# Substitutions in a minibinder against a DUF3108 protein

The target is a DUF3108 domain-containing protein from Polaribacter atrinae.

Target sequence: MKKILFVFTLFFASSLIAQKGYWLCKNYKIIDSTKAWTPGSVGLVLDFKNSKILHIARDTSVNVLIDKKNKTINLKSDTLPISYKIVNNIIEMKGHNTIDLFYPFEFKKDLNFSEEEVSKLLITKRIKPIEDSLRITFRGYKIKGHRNPKARIFQTIYTDRDLFFNFWFLEKINNNLFLCFYTEHEPHKINYHRVLEVNKKYIELEPVIEYPRRPKLRRLEFKEY

Starting binder: SVEELFDKELEKYSEFFKKVSKEKIKDLKSMVVFNAKRAKNYGVDEEEFVKDSFELIKYHLSD

Backbone model:
């Protein structure tokens, strides 16, 4: 009895400590599918240690007021607080017709992949079909007249019918290298994949921001030939 | 024209495309031509894009 109670006490104390570190909004749920929604929090990071909100890809941050006891966040003392709750190690926060889902997040300290090396592999290697149906190609073409000067052409084929036209780029953030892509018609919705491993046979990716109805990239296996 | 670039490149792959229906080739041409024109709007060379597209199509159809 006493040992079981002690274990439960440690478990509950551990869950109270969970309001530390970084939490990334990876995705969201729609509250009412018959109404418009805005996924405006995707890519935002809650920094509980320094009481800040930042975007994963930006160097700037905004100071906030966090009340961990009442589970509220304010941008300024004279604004209405935004309530959040913690459910199964996920922070849920209400957005515009959405429940925004924030997950524990860390930049990995031991990663230091070369943007140039990874870019070269992606451009020069042929990638095996993903799940036997999705074929992707990363092109090295220079692009003009586009808002992101680092962006290059990314093509996908789901079957034998279409060559889709999208954009990709690599970005290093706190020594972690990310493979990013977006569609021409939704340039503000960028999928981020952290590079975990690079070798002659494959690139291993971790999806970090995953907008729905887009390829989920995990392992990009190269054709040997 | 991009259409002419496609037709010229198609001749180089004529043996490979003998088994591909006329309707399928027409669909592929429409998609490659459309995407080459879009790529040109971003400063990409149309001929290079068409040539690269044939390597991708050959890979795709070589199941």
């Amino acid at each position: 009895m006493k040992k079981i109670l002690f274990v439960f006490t440690l478990f509950f104390a551990s869950s109270l400590i969970a309001q530390k570190g970084y939490w990334l909004c990876k995705n969201y749920k729609i509250i009412d599918s018959t109404k418009a929604w805005t996924p405006g929090s995707v890519g935002l990071v809650l920094d509980f240690k320094n009481s800040k909100i930042l975007h994963i890809a930006r160097d700037t941050s905004v100071n906030v007021l966090i009340d961990k006891k009442n589970k509220t966040i304010n941008l300024k003392s004279d604004t209405l607080p935004i309530s959040y709750k913690i459910v199964n190690n996920i922070i849920e926060m209400k957005g515009h017709n959405t429940i925004d889902l924030f997950y524990p997040f860390e930049f990995k300290k031991d990663l230091n992949f070369s943007e140039e090396e990874v870019s070269k592999l992606l451009i020069t290697k042929r990638i095996k079909p993903i799940e036997d149906s999705l074929r992707i190609t990363f092109r090295g073409y220079k692009i003009k007249g586009h808002r992101n000067p680092k962006a290059r052409i990314f093509q996908t084929i789901y079957t034998d019918r279409d060559l889709f036209f999208n954009f990709w780029f690599l970005e290093k953030i706190n020594n972690n290298l990310f493979l990013c892509f977006y569609t021409e018609h939704e340039p503000h919705k960028i999928n981020y994949h952290r590079v975990l491993e690079v070798n002659k046979k494959y690139i291993e990716l971790e999806p970090v921001i995953e907008y729905p109805r887009r390829p989920k990239l995990r392992r990009l296996e190269f054709k040997e030939y | 024209s991009v259409e002419e670039l496609f037709d010229k490149e198609l001749e180089k792959y004529s043996e490979f495309f003998k088994k591909v229906s006329k309707e399928k080739i027409k669909d592929l041409k429409s998609m490659v031509v459309f995407n080459a024109k879009r790529a040109k709007n971003y400063g990409v060379d149309e001929e290079e894009f068409v040539k690269d597209s044939f390597e991708l199509i050959k890979y795709h159809l070589s199941d």

Every structure and effect described here is computed from models of the interface, not measured.

## N35M + V44W + E48R

Binder N35 hydrogen-bonds to the target's L163 backbone, while V44 and E48 rest against target Y141. What does N35->M + V44->W + E48->R do?

This step is predicted to be deleterious, and the starting design stays. The variant cannot be placed reliably on the target. Methionine cannot make asparagine's hydrogen bond, and the larger side chains may crowd Y141.

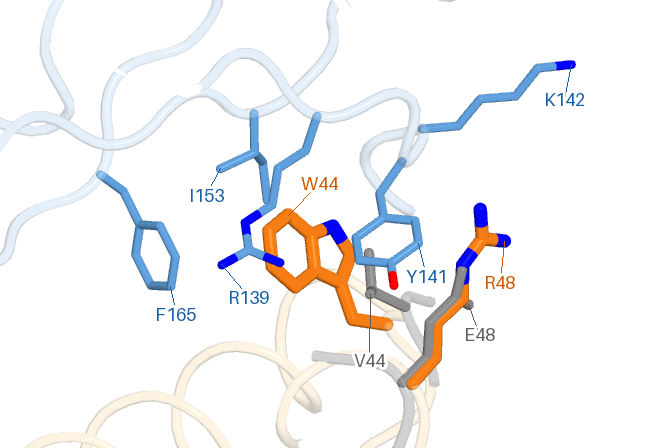
V44->W + E48->R near target Y141, with old side chains gray, new ones orange and target residues blue. Each close-up shows one of several predicted models, with close polar atoms joined by dashes; the description keeps to bonds found in a majority of the models.

## R38F + Y42S

In the binder's second helix, R38 lies against target F165 and forms a salt bridge with E184. Y42 sits among target I143, H146, F165 and F167, hydrogen-bonding to E184 and, backbone to backbone, to K144. How does R38->F + Y42->S fare?

The pair is predicted to be deleterious and is dropped. Its binding position is uncertain, plausibly because it gives up both polar links to E184 and the ring that fills this largely aromatic pocket.

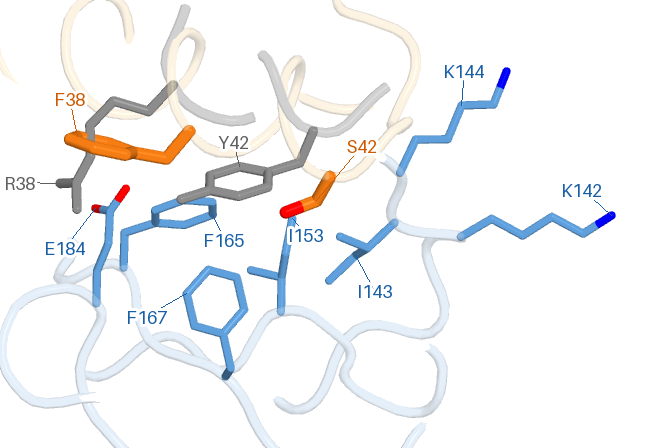
R38->F + Y42->S, overlaid on the earlier design's pose, near target I143, F165, F167 and E184.

## K24L + L56F + H60Y

Binder K24 forms a salt bridge with target D160. In the third helix, L56 touches target T137 and I157, while H60 contacts I157 and hydrogen-bonds to R135. What follows from K24->L + L56->F + H60->Y?

The prediction is beneficial, making this the best design so far. L24 leans on target R161, and F56 spreads across R135, I136, T137, Q155, T156, I157 and L163. Y60 stays against R135 and I157 and hydrogen-bonds to the backbone of Y158 and T159. Binder E55 also pairs with target R126. Fuller coverage of the target's strands probably helps, though no substitution can be credited alone.

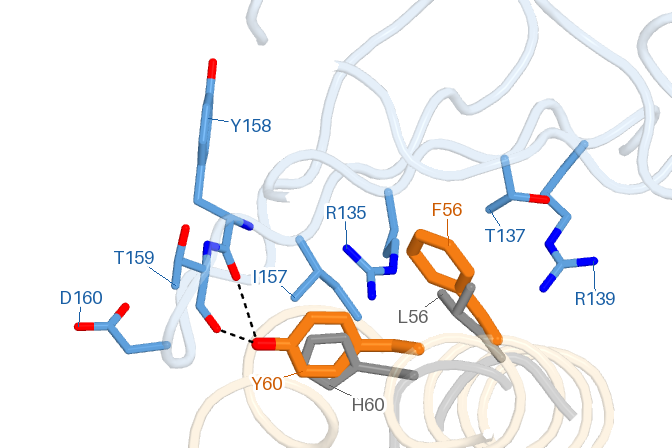
L56->F + H60->Y beside target R135, T137, I157, Y158 and T159.

## A39E + E48G + D52H

Binder A39 touches target F165 and E48 touches Y141. D52 hydrogen-bonds to Y141 and, through a backbone contact, to R139. What is the effect of A39->E + E48->G + D52->H?

It is predicted to be strongly deleterious and is set aside. No dependable complex emerges. A charge pressed against F165, a helix-loosening glycine and the loss of aspartate beside Y141 could all contribute.

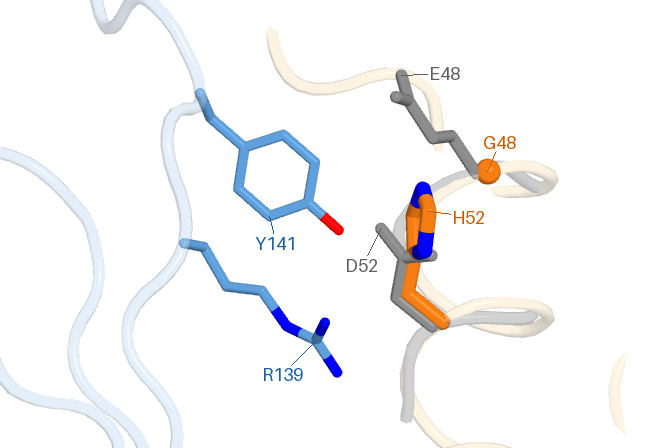
E48->G + D52->H, overlaid on the earlier design's pose, near target R139 and Y141.

## M31S + R38H + Y42F

Binder M31 covers target D162 and L163, while R38 and Y42 both engage target E184. How does the design respond to M31->S + R38->H + Y42->F?

A deleterious effect is predicted, so the best design so far stands. The docking is again uncertain. Phenylalanine keeps the ring but lacks the hydroxyl, and histidine is shorter than arginine and mostly uncharged, so both links to E184 probably go. Serine also offers L163 little surface.

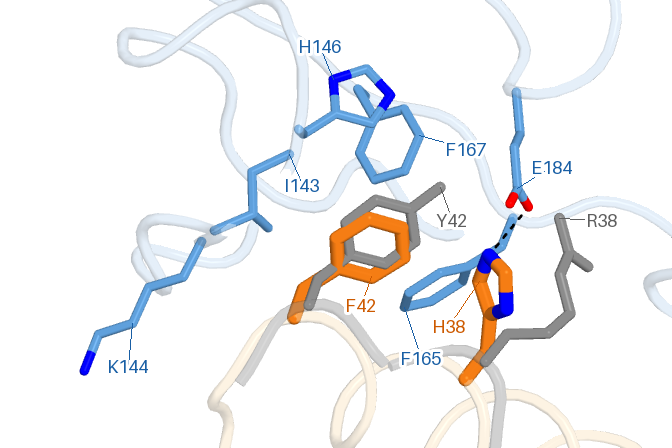
R38->H + Y42->F near target H146, F165, F167 and E184.

## R38D + Y59W

Binder R38 pairs with target E184. Y59 touches target I127 and K223 and hydrogen-bonds to the backbone of I127 and K128. What about R38->D + Y59->W?

This combination is predicted to be strongly deleterious and is discarded. With no trustworthy placement, the cause is conjecture: aspartate would repel E184, and tryptophan lacks the hydroxyl that likely reaches the target's backbone.

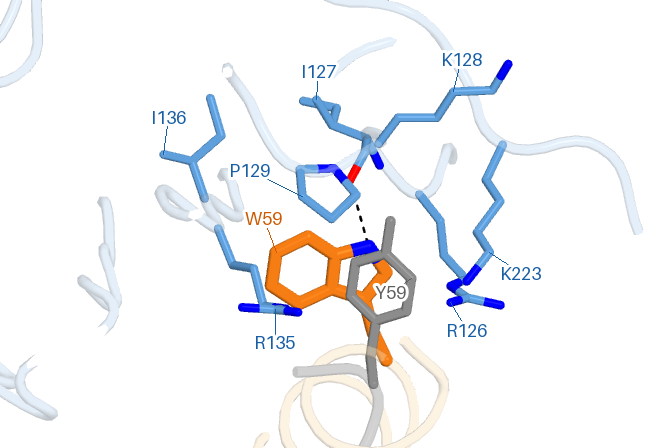
Y59->W near target R126, I127, K128 and K223.

## S53T + Y59D

Binder S53 only grazes target R139 and Q155, and Y59 still lies by target I127, K128 and K223. Where does S53->T + Y59->D lead?

The step is predicted to be strongly beneficial and becomes the best design so far. T53 hydrogen-bonds to Q155, while D59 trades tyrosine's backbone bonds for salt bridges with target R126 and K223. A carboxylate seems well suited to this basic patch, although threonine may share the credit.

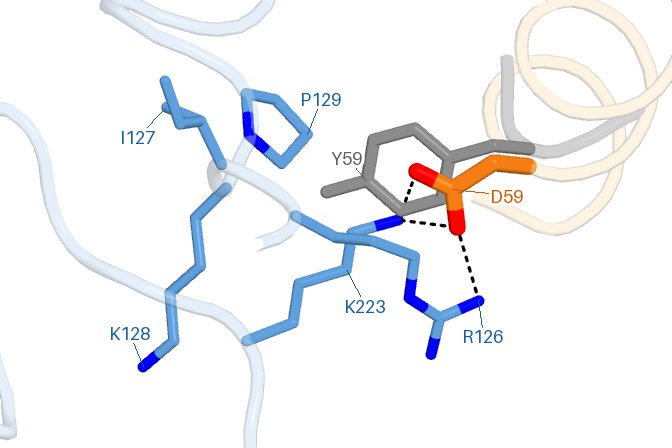
Y59->D near target R126, K128 and K223.

## F49I + D52Y

Binder F49 nestles against target Y141, I153, Q155 and F165, and D52 bonds to R139 and Y141. What comes of F49->I + D52->Y?

The predicted effect is strongly deleterious, and neither is kept. I49 reaches only Y141, while Y52 touches R139 and Y141 without either hydrogen bond. A new salt bridge from binder E55 to R139 apparently cannot repay the lost packing and bonding.

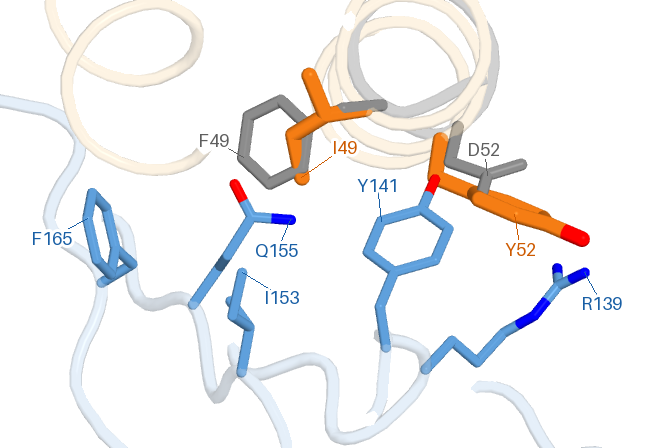
F49->I + D52->Y among target R139, Y141, I153, Q155 and F165.

## D27R + F56I + D59E

Binder D27 has no consistent partner on the target, F56 spans the strands around target T137 and I157, and D59 bridges R126 and K223. How does D27->R + F56->I + D59->E compare?

It is predicted to be deleterious and is not carried forward. R27 bonds to the target's D160 backbone, but I56 touches only T137 and R139. E59 keeps R126 and bonds to target Y225 while losing K223. Binder T53 gains a bond to R139, yet the backbone bonds at N35 and D52 disappear. The smaller footprint at 56 and the missing salt bridge may outweigh the gains.

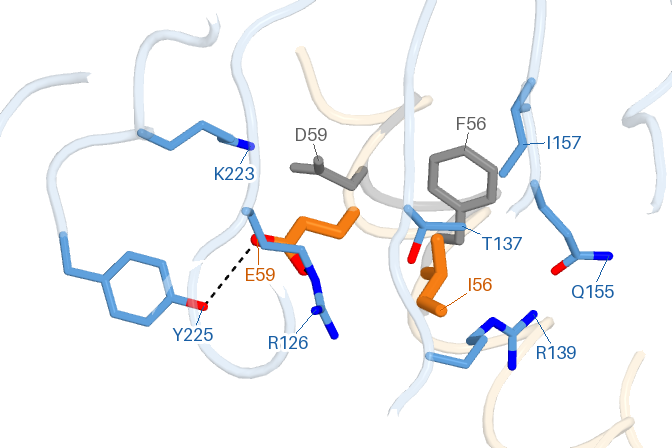
F56->I + D59->E near target R126, T137, I157, K223 and Y225.

## N35R + Y42T + F56H

Binder N35 bonds to the target's L163 backbone and touches F165, Y42 fills the pocket by E184, and F56 covers the strands. What happens with N35->R + Y42->T + F56->H?

Together they are predicted to be strongly deleterious, leaving the best design so far unchanged. The binder has no reliable position. Replacing both large rings with smaller, polar side chains likely weakens two separate anchors, and arginine may fit poorly at 35.

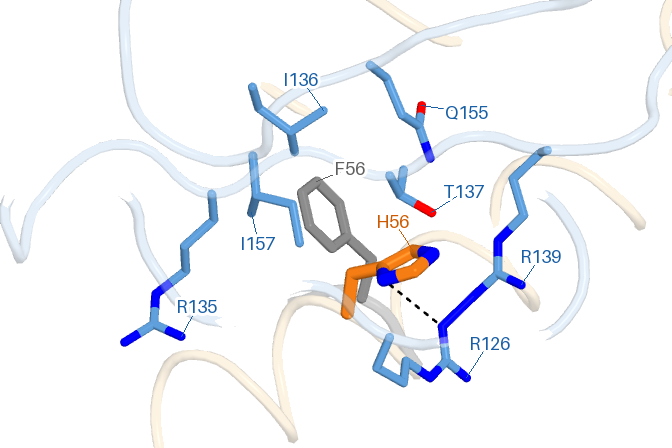
F56->H near target R135, T137, Q155 and I157.

## R38V + D52N

Binder R38 engages target F165 and E184, and D52 engages R139 and Y141. What does R38->V + D52->N bring?

The pair is rejected, being predicted to be strongly deleterious. V38 still touches F165 but cannot pair with E184. N52 keeps the bond to Y141 and loses the backbone bond to R139. Binder E55 gains a salt bridge with R139, while N35 loses its bond to L163. Keeping similar packing seems insufficient once these polar links go.

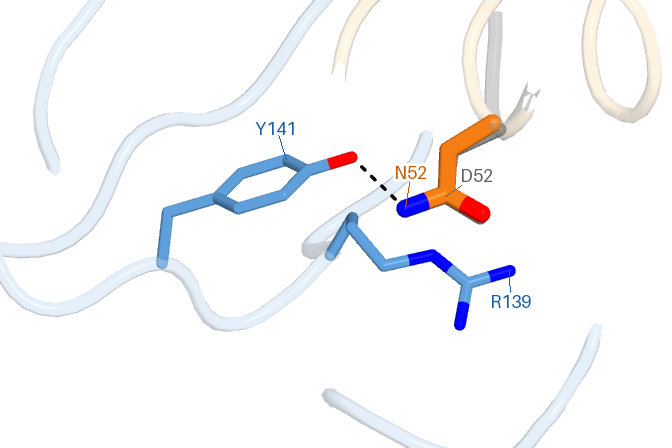
D52->N beside target R139 and Y141.

## D27E + Y42E + F56G

Binder D27 makes no lasting target contact, whereas Y42 lies against target F165 and F167, and F56 against T137 and I157. What is the result of D27->E + Y42->E + F56->G?

The prediction is strongly deleterious, and the variant is dropped. Its placement is unresolved. Glutamate at 42 would bring a negative charge near target E184, and glycine at 56 would leave the strands uncovered.

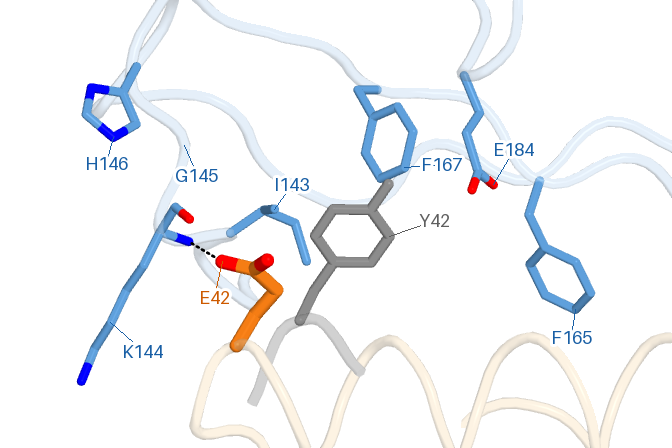
Y42->E near target I143, H146, F165, F167 and E184.

## E23Q + R38I + F56H

Binder E23 has no regular target contact, R38 pairs with target E184, and F56 lies across the strands. How does E23->Q + R38->I + F56->H turn out?

It too is predicted to be strongly deleterious and is not kept. Q23 stays clear of the target, I38 retains only F165, and H56 touches just R126 and T137. Binder D52 exchanges its backbone bond to R139 for a salt bridge, and T53 bonds to R139, but D59 loses K223 and Y60 leaves I157. This suggests that the third helix shifts, with a polar ring standing in poorly for phenylalanine.

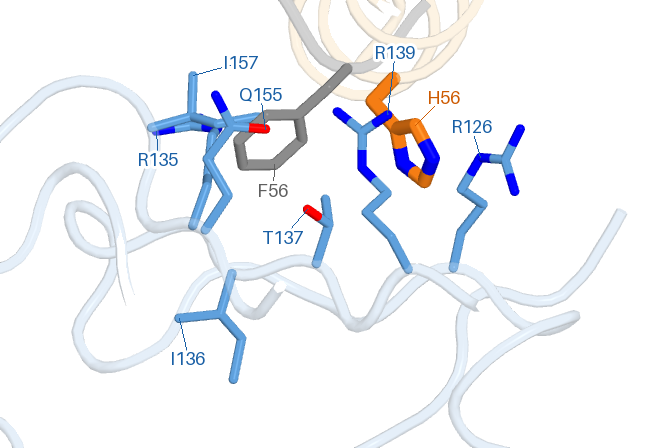
F56->H near target R126, R135, T137 and I157.

## L5D + F34E

Neither L5, in the binder's first helix, nor F34, in its second, touches the target consistently. What does L5->D + F34->E do?

This step is predicted to be beneficial and gives the new best design so far. Neither new residue makes a lasting target contact, so the contacts do not explain the gain. Added negative charge might suit the basic target, but that is speculation.

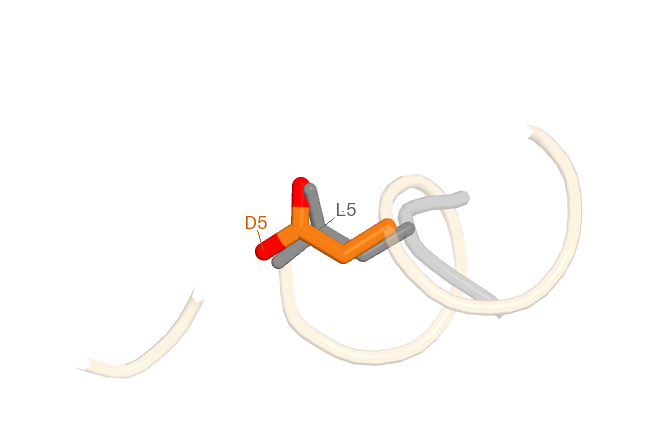
L5->D, with no target residue close enough to be drawn.

## N35L + F56I + D63E

Binder N35 now hydrogen-bonds to target Q155 and touches L163 and F165. F56 covers the strands, and the terminal D63 forms salt bridges with target R135 and K223. What is the effect of N35->L + F56->I + D63->E?

A strongly deleterious effect is predicted, so all three are left out. L35 keeps the packing without the hydrogen bond, I56 touches only T137, and E63 touches K223 with neither salt bridge. Binder F49 and T53 gain contacts with R139, but L24 loses target R161, M31 loses D162 and F49 loses I153. The losses likely add up to a looser fit.

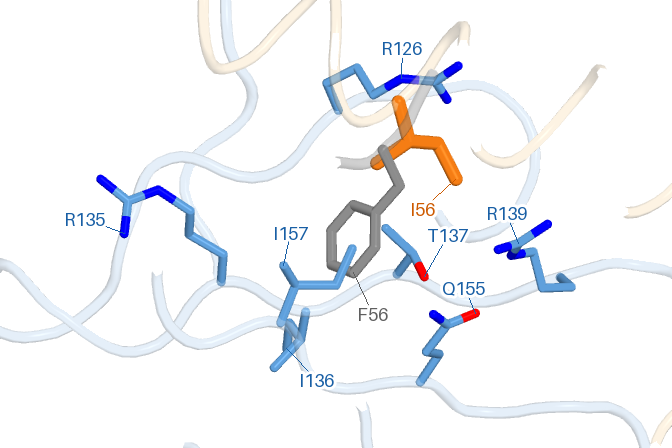
F56->I near target R135, T137, Q155 and I157.

## The resulting design

The best design overall carries L5->D + K24->L + F34->E + S53->T + L56->F + Y59->D + H60->Y. It is predicted to be a large improvement on the start, with a confidently modelled interface.

Final binder: SVEEDFDKELEKYSEFFKKVSKELIKDLKSMVVENAKRAKNYGVDEEEFVKDTFEFIKDYLSD

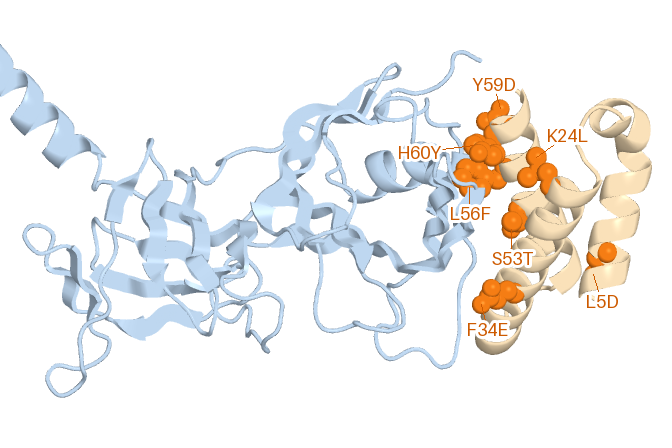
The whole final complex, with the target pale blue, the binder pale orange and the side chains that differ from the start as orange spheres.

## What does this target want from a binder?

The predictions favor large aromatic side chains on the binder: Y42 in the pocket by target F165 and F167, F49 against Y141 and I153, F56 across T137 and I157, and Y60 against R135 and I157. Binder L24, M31, A39 and V44 add nonpolar contact around them.

They also favor matched charges, with binder R38 facing target E184, D59 between R126 and K223, and D63 by R135 and K223. Short polar side chains complete the fit: N35 and T53 bond to target Q155, and D52 to Y141.

The modelled results argue against shrinking the aromatic anchors, removing the links to E184, replacing N35 or D52, or lengthening the aspartates at 59 and 63. Since every step combines substitutions, each single-position preference remains an inference.